Designing a minibinder against ribosomal protein bS6

One arginine stands out at this site, projecting from a target strand into a cluster of acidic side chains on the starting binder. The target is small ribosomal subunit protein bS6 from Candidatus Sneabacter namystus, and the binder is a helical protein of 71 residues.

Target: MKNMPEENRSNFTDLADRLYELVLVVKGSVSSEDADRIALDILSTSLNVEKAVIKREVWGFRKLAYPIKDFKRGHYLFFGLKADSESIQKLKRKLVKSSDLLRYIVLRVSNMSSEPSAILSQESTSGATTSGRAASRS

Starting binder: RLREILEAMLRFLKKKKDEQAQIHVSLLERALKAIEDDGDDEEEREQMRELITFIAEDDPDVYRIYRKYQQ

In silico complex, binder last:
Amino acid sequence: MKNMPEENRSNFTDLADRLYELVLVVKGSVSSEDADRIALDILSTSLNVEKAVIKREVWGFRKLAYPIKDFKRGHYLFFGLKADSESIQKLKRKLVKSSDLLRYIVLRVSNMSSEPSAILSQESTSGATTSGRAASRS
Amino acid sequence: RLREILEAMLRFLKKKKDEQAQIHVSLLERALKAIEDDGDDEEEREQMRELITFIAEDDPDVYRIYRKYQQ
């Protein structure tokens, strides 16, 4: 019988970190650098960013299907997160109140690839990565 | 149900070729993979609803799929 005191309810291992994917759409009036800073500032209110952010991608300045808060474009930012669900709920509350964000989505996932997301591939062919192959043939 | 909605959205979006559709496909595939074991988890149900809303607001064609399944 595992008789752990009150810590069993909030045991660090029982609230073990899970994997989440976060997509933020930052208002289009700021630069890409400012969008990244804004996103990280929000994350830091709820998370230890250095430990929690295990993957970061910039998906670009993209058109929205319809204007949000009078913006027709936004900065799409992706974050792979490793955090407990309580921290993620706290983060969601901050995201919904932010005046700098147009949209966001947080998803719990079962795994996270170390490879870049497909949206980042601007070259249409996998052969684009073979430039190192040409160098090795000499 | 929510899983059926996500699967219908995924099938539809896989036929589209634009970059926004690729984002949505990736999110849907990851969400469906995560719920394979625990589809009745309250946290997973909440995130499924949030994901459906997120995609539907971004794509009017997906919004129509969502509404079809609500009726």

That arginine is the target's R108, on a stretch running from R103 that meets the binder's helix 3. Helix 2 reaches from the target's K63 and Y76 across to E21 and V109. Structures and effects alike are computed by comparing models, and nothing is measured. Each mutant is built on, and judged against, the best design so far, called the reference.

1. L27R+D58E is predicted to impair binding severely. The mutant has no reliable docked position, so there are no new contacts to read. In the reference, L27 in helix 2 grazes the target's hydrophobic V23, I105 and L107, while D58 in helix 3 forms a salt bridge with target R103. Pushing a charge against that greasy patch is a plausible cause, though the longer acid at 58 could also contribute.

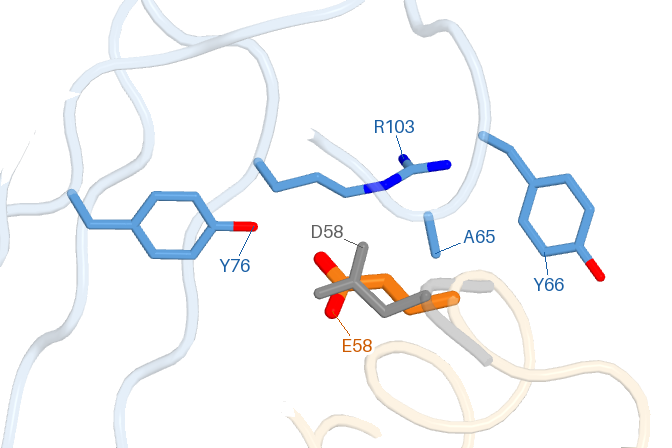
D58E near target A65, Y66, Y76 and R103, with the old side chain in gray, the new one in orange and target residues in blue. Each close-up shows one of several predicted models, with close polar atoms joined by dashes; only those that persist from model to model count as bonds in the text.

2. E50Q+E57Y+D58Y is a far poorer predicted binder, and the model cannot place it with any certainty. These swaps strip helix 3 of the acids that pair with the target's K92 (E50) and R103 (E57 and D58). Lost charge pairing and the bulk of the tyrosines are both reasonable suspects.

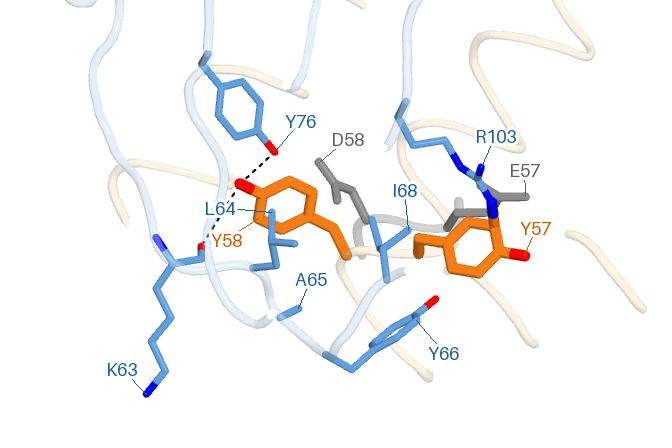
E57Y and D58Y near target A65, Y66 and R103.

3. With E44K+Q47S, predicted affinity is higher, and this becomes the reference. Both swaps sit in helix 3. K44 trades the salt bridge with target R108 for a nearby like charge, but still leans on that arginine and hydrogen bonds to target S110. The smaller S47 keeps the hydrogen bond to R108's backbone and the contact with target L107. Binder D37 also picks up a hydrogen bond to target N111. Neither swap can be credited alone, but the acid at 44 appears dispensable.

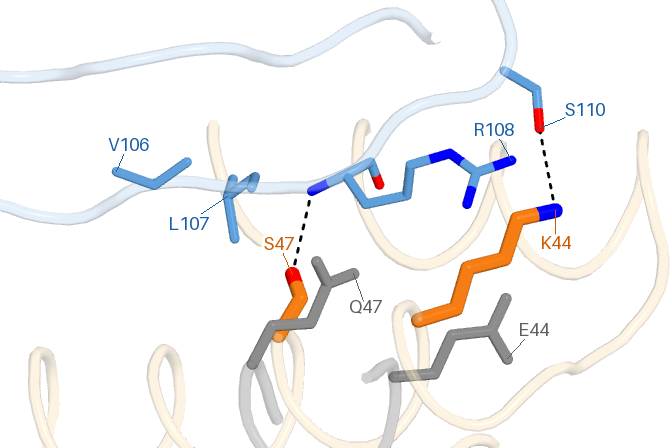
E44K and Q47S beside target L107, R108 and S110.

4. For E19K+R30F, the predicted effect is negative. In helix 2, K19 loses the salt bridge to target R62 and hardly reaches it. F30 still rests against target E21, but cannot reproduce arginine's salt bridge to it or the hydrogen bond to target S117. Losing these polar partners probably outweighs any relief from removing a positive charge near target K55.

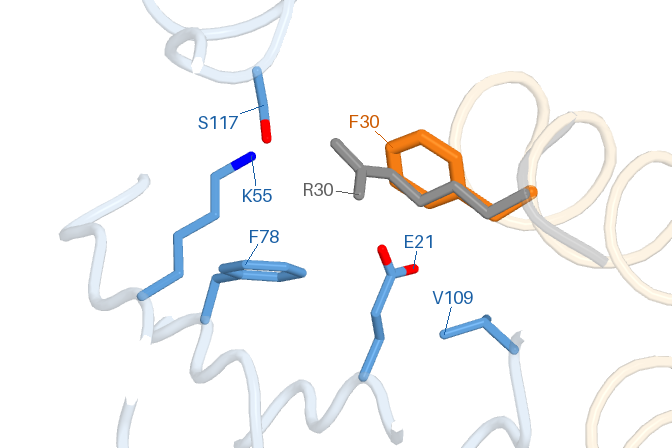
R30F near target E21, K55 and S117.

5. I23V+E50D+L51A is expected to be a much weaker binder. Every side chain gets shorter. In helix 2, V23 keeps the target's W59 and I119 but loses Y76. In helix 3, D50 falls short of a salt bridge with target K92, and A51 only brushes target L107, where leucine sat firmly. Binder E46 takes over the pairing with K92, while D58 loses touch with target A65. Thinner hydrophobic packing is a likely cause.

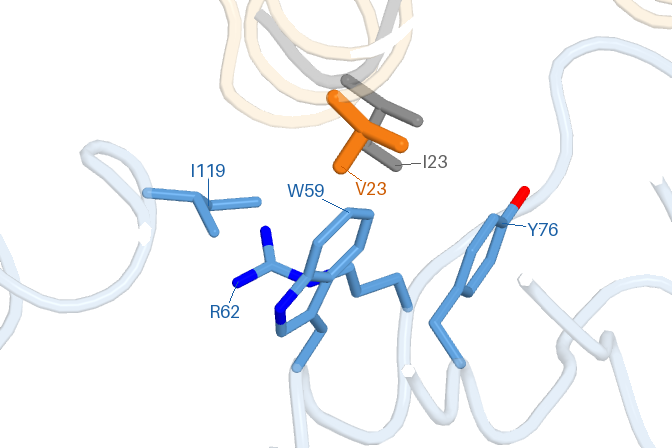
I23V among target W59, Y76 and I119.

6. E43Q lowers predicted affinity. In the reference, this helix 3 glutamate forms salt bridges with the target's R18 and R108 and hydrogen bonds to its Y20. Glutamine keeps only the hydrogen bond. Since it is nearly the same size and is the only swap, the negative charge is very likely what this spot needs.

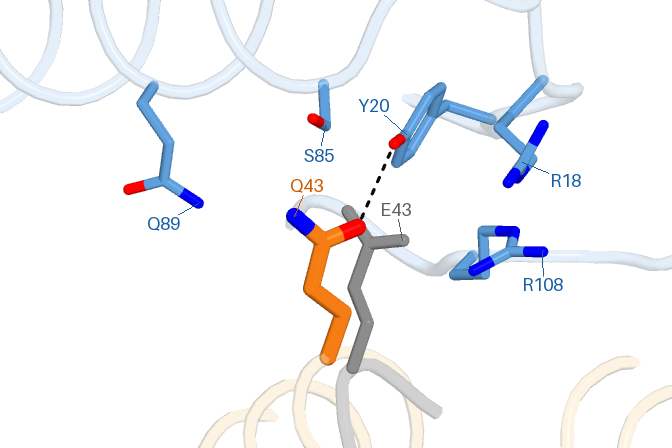
E43Q beside target R18, Y20 and R108.

7. K44I is a better predicted binder and takes over as the reference. Isoleucine gives up the hydrogen bond to target S110 but keeps the packing against R108, probably benefiting from a nonpolar contact without lysine's repulsion. Helix 2 adjusts too: E19 exchanges its salt bridge with target R62 for a hydrogen bond to the K63 backbone, while I23 and R30 gain contact with target R62 and W59, respectively.

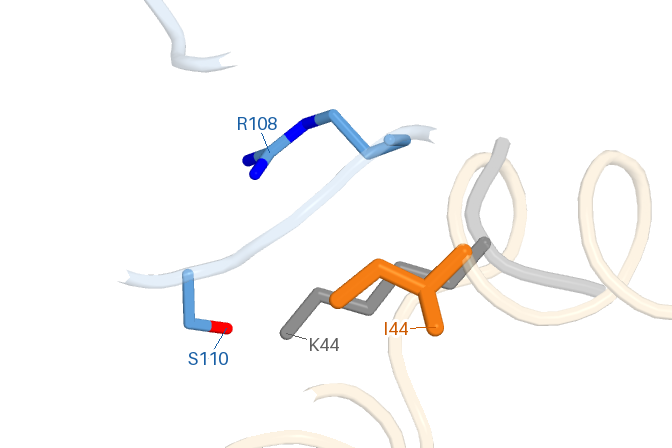
K44I next to target R108 and S110.

8. R30K+A34V is predicted to impair binding. In helix 2, lysine preserves the salt bridge with target E21 but loses arginine's contacts with target W59, F78 and S117. V34 touches target V109 just as alanine does. Elsewhere, binder M48 replaces S47 against target L107, and E57 gains a backbone hydrogen bond to target Y66. Arginine's broad, flat tip may offer more than charge, though the extra bulk at 34 could share the blame.

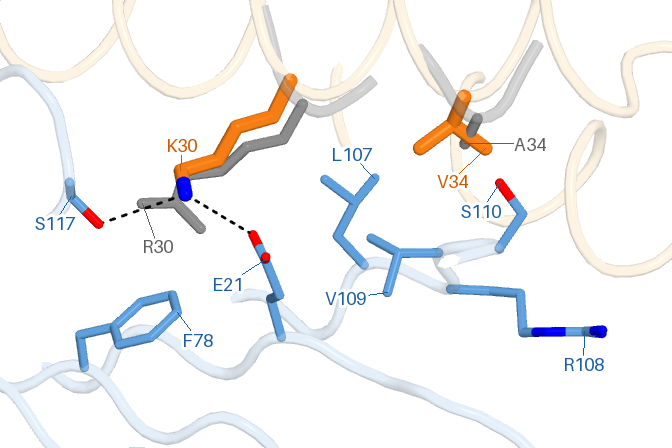
R30K and A34V near target E21, F78, V109 and S117.

9. Predicted affinity is lower for K33N+E57V. Position 33 in helix 2 goes from no stable contact to a glancing one with target S110. V57 settles against target Y66 but gives up the salt bridge to R103, which looks like the more important change. Helix 2 contacts also shuffle, with E19 returning to target R62, D37 bonding to S110 and R30 leaving W59.

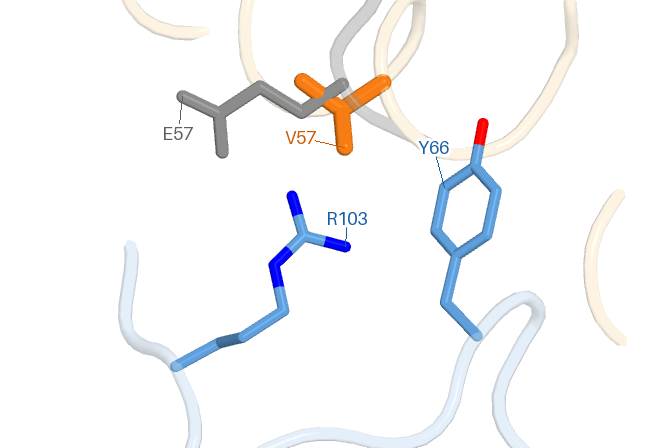
E57V beside target Y66 and R103.

10. D37E leaves predicted affinity about the same, so it is not kept. The longer acid in helix 2 still hydrogen bonds to target N111 and adds a bond to S110. This target loop seems to accept either length, and the extra bond brings no clear benefit.

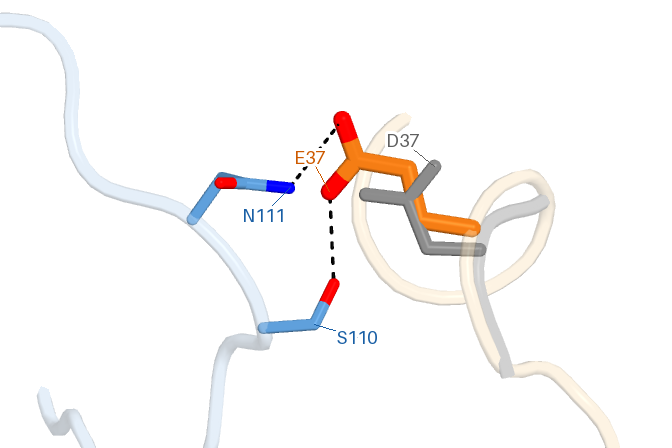
D37E beside target S110 and N111.

11. The predicted effect of K17T is essentially neutral, and the reference stands. Neither lysine nor threonine in this binder loop holds a lasting contact with the target, which fits the outcome.

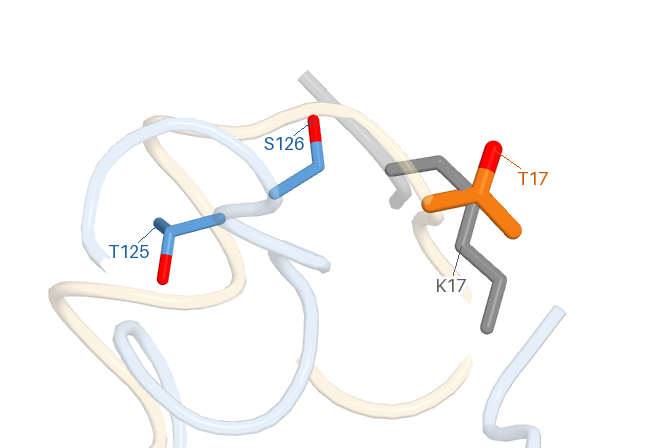
K17T with target T125 and S126.

12. F54M is expected to be a weaker binder. In helix 3, the phenylalanine lies across the target's R103, Y104 and I105, with a backbone hydrogen bond to R103. Methionine loses both that bond and Y104. Binder E57 also drops its salt bridge to R103, and R30 its contact with target W59. A rigid ring probably seats this part of the helix better than a flexible chain.

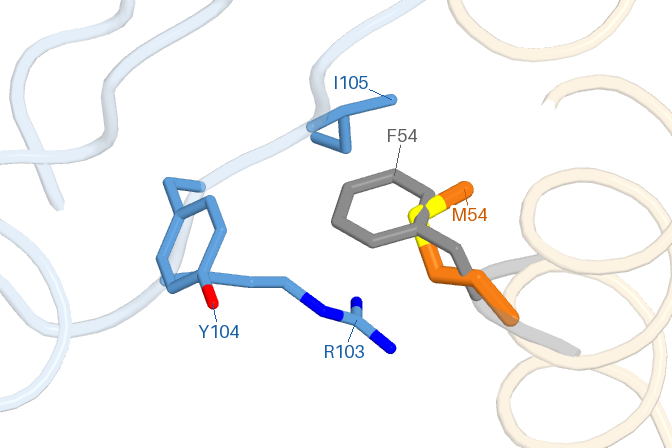
F54M against target R103, Y104 and I105.

13. E43Y gives a poorer predicted binder. Tyrosine still lies against target R108, but the salt bridges to R18 and R108 and the hydrogen bond to target Y20 are gone. As with glutamine, a neutral side chain seems unable to replace an acid between these arginines.

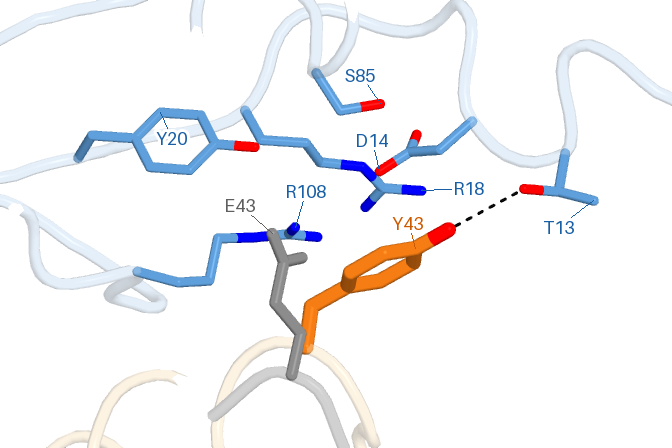
E43Y near target R18, Y20 and R108.

14. For Q20E+R30Q+F54E, the predicted effect is strongly negative. In helix 2, E20 keeps its hydrogen bond to target Y76, but its backbone partner changes from target K63 to A65. Q30 replaces the salt bridge to target E21 with a hydrogen bond and shifts from W59, F78 and S117 toward V109 and N111. E54 gains a salt bridge to target R103 but loses Y104 and the backbone bond. Binder L27 gains packing on target V23 and I105, while D37 lets go of N111. The new contacts apparently cannot repay the losses, though no single swap is isolated.

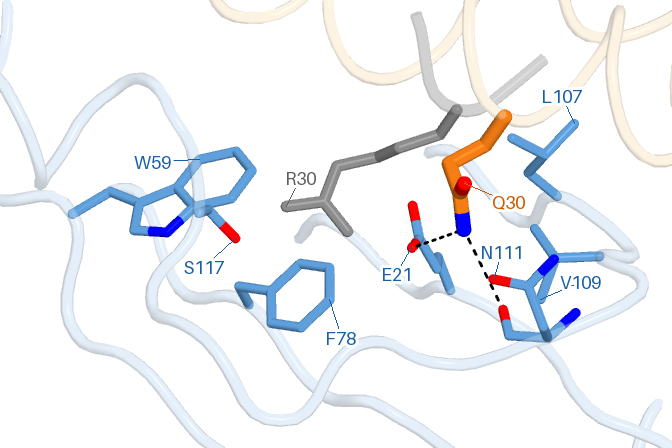
R30Q among target E21, W59, F78, V109 and N111.

15. I5T+D37E+V62A is predicted to improve binding and becomes the reference. Binder positions 5 (helix 1) and 62 (helix 4) have no stable target contact before or after. E37 meets target S110 and N111 just as aspartate does, and binder I23 loses touch with target R62. The contacts do not explain the gain. Because D37E alone is neutral, an indirect effect of the other swaps on the binder's helices is possible.

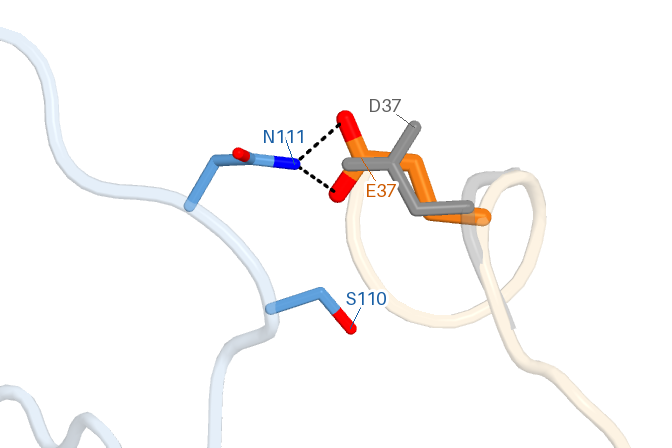
D37E near target S110 and N111.

16. With I23V+E57A, predicted affinity is lower. Binder V23 keeps target Y76 but no longer reaches I119. A57 has a backbone hydrogen bond to target Y66 and no salt bridge to R103. Binder L27 gains contact with target I105, apparently without compensating. Both losses resemble earlier setbacks at these positions, and either could be responsible.

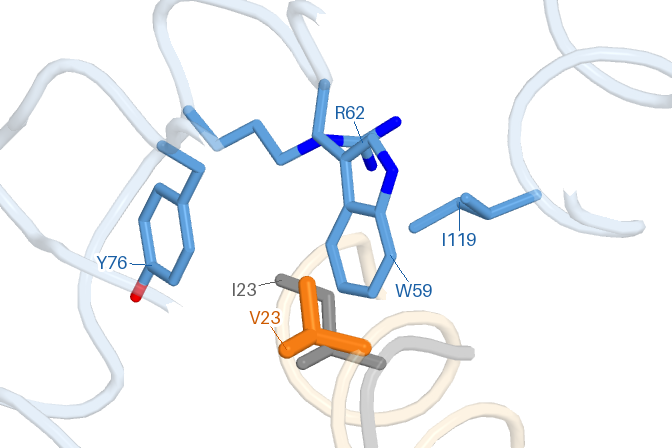
I23V near target Y76 and I119.

17. Q20A+D38L+F54Y is expected to be a weaker binder. Alanine loses everything Q20 provides, including hydrogen bonds to target Y76 and the K63 backbone. L38, in a binder loop, gains packing on target R108 and S110, and Y54 reproduces phenylalanine's contacts. Elsewhere, binder E46 pairs with target K92, while R30, E43 and S47 each lose some contact. Q20A is the likeliest culprit, but it is not tested alone.

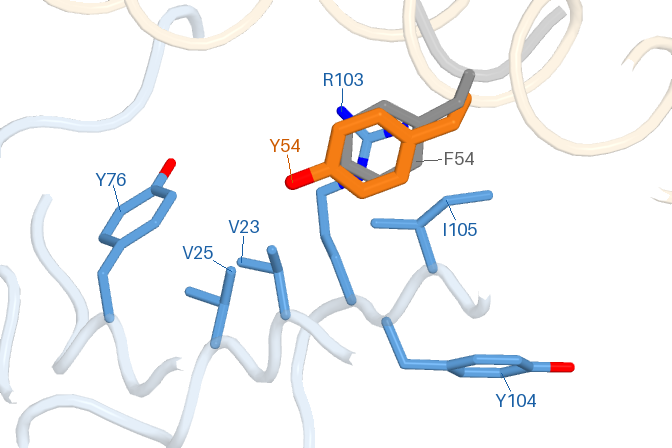
F54Y against target R103, Y104 and I105.

The best design overall is mutant 15, which carries I5T+D37E+E44I+Q47S+V62A relative to the start. Its predicted affinity is far higher than the starting binder's, and its interface is modelled with confidence.

Final binder: RLRETLEAMLRFLKKKKDEQAQIHVSLLERALKAIEEDGDDEEIRESMRELITFIAEDDPDAYRIYRKYQQ

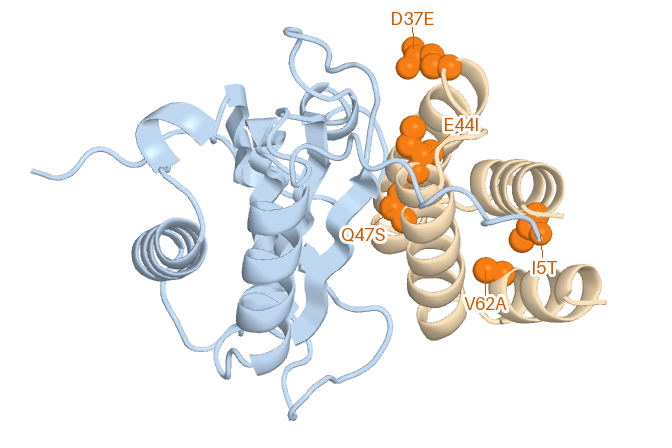
The final complex, with the target in pale blue, the binder in pale orange and side chains that differ from the start as orange spheres.

The predictions favor a binder that answers this target's positive charges at particular spots. The clearest evidence, from single swaps, supports an acid at binder position 43 between target R18 and R108, isoleucine over lysine at 44 against R108, and phenylalanine over methionine at 54 across R103, Y104 and I105.

Combined swaps give less certain support for binder R30 facing target E21, F78 and S117, Q20 bonding to Y76 and the K63 backbone, and acids at 50 (for K92) and at 57 and 58 (for R103). They also favor full-sized hydrophobic side chains at binder positions 23, 27 and 51, facing target I119, I105 and L107. Serine suits 47, and either acid works at 37.

The changes to avoid, on these predictions, are neutralizing 43, removing the ring at 54 and placing a positive charge at 44. It also looks risky to replace R30, put a charge at 27, shrink the hydrophobic contacts or strip the acids facing R103.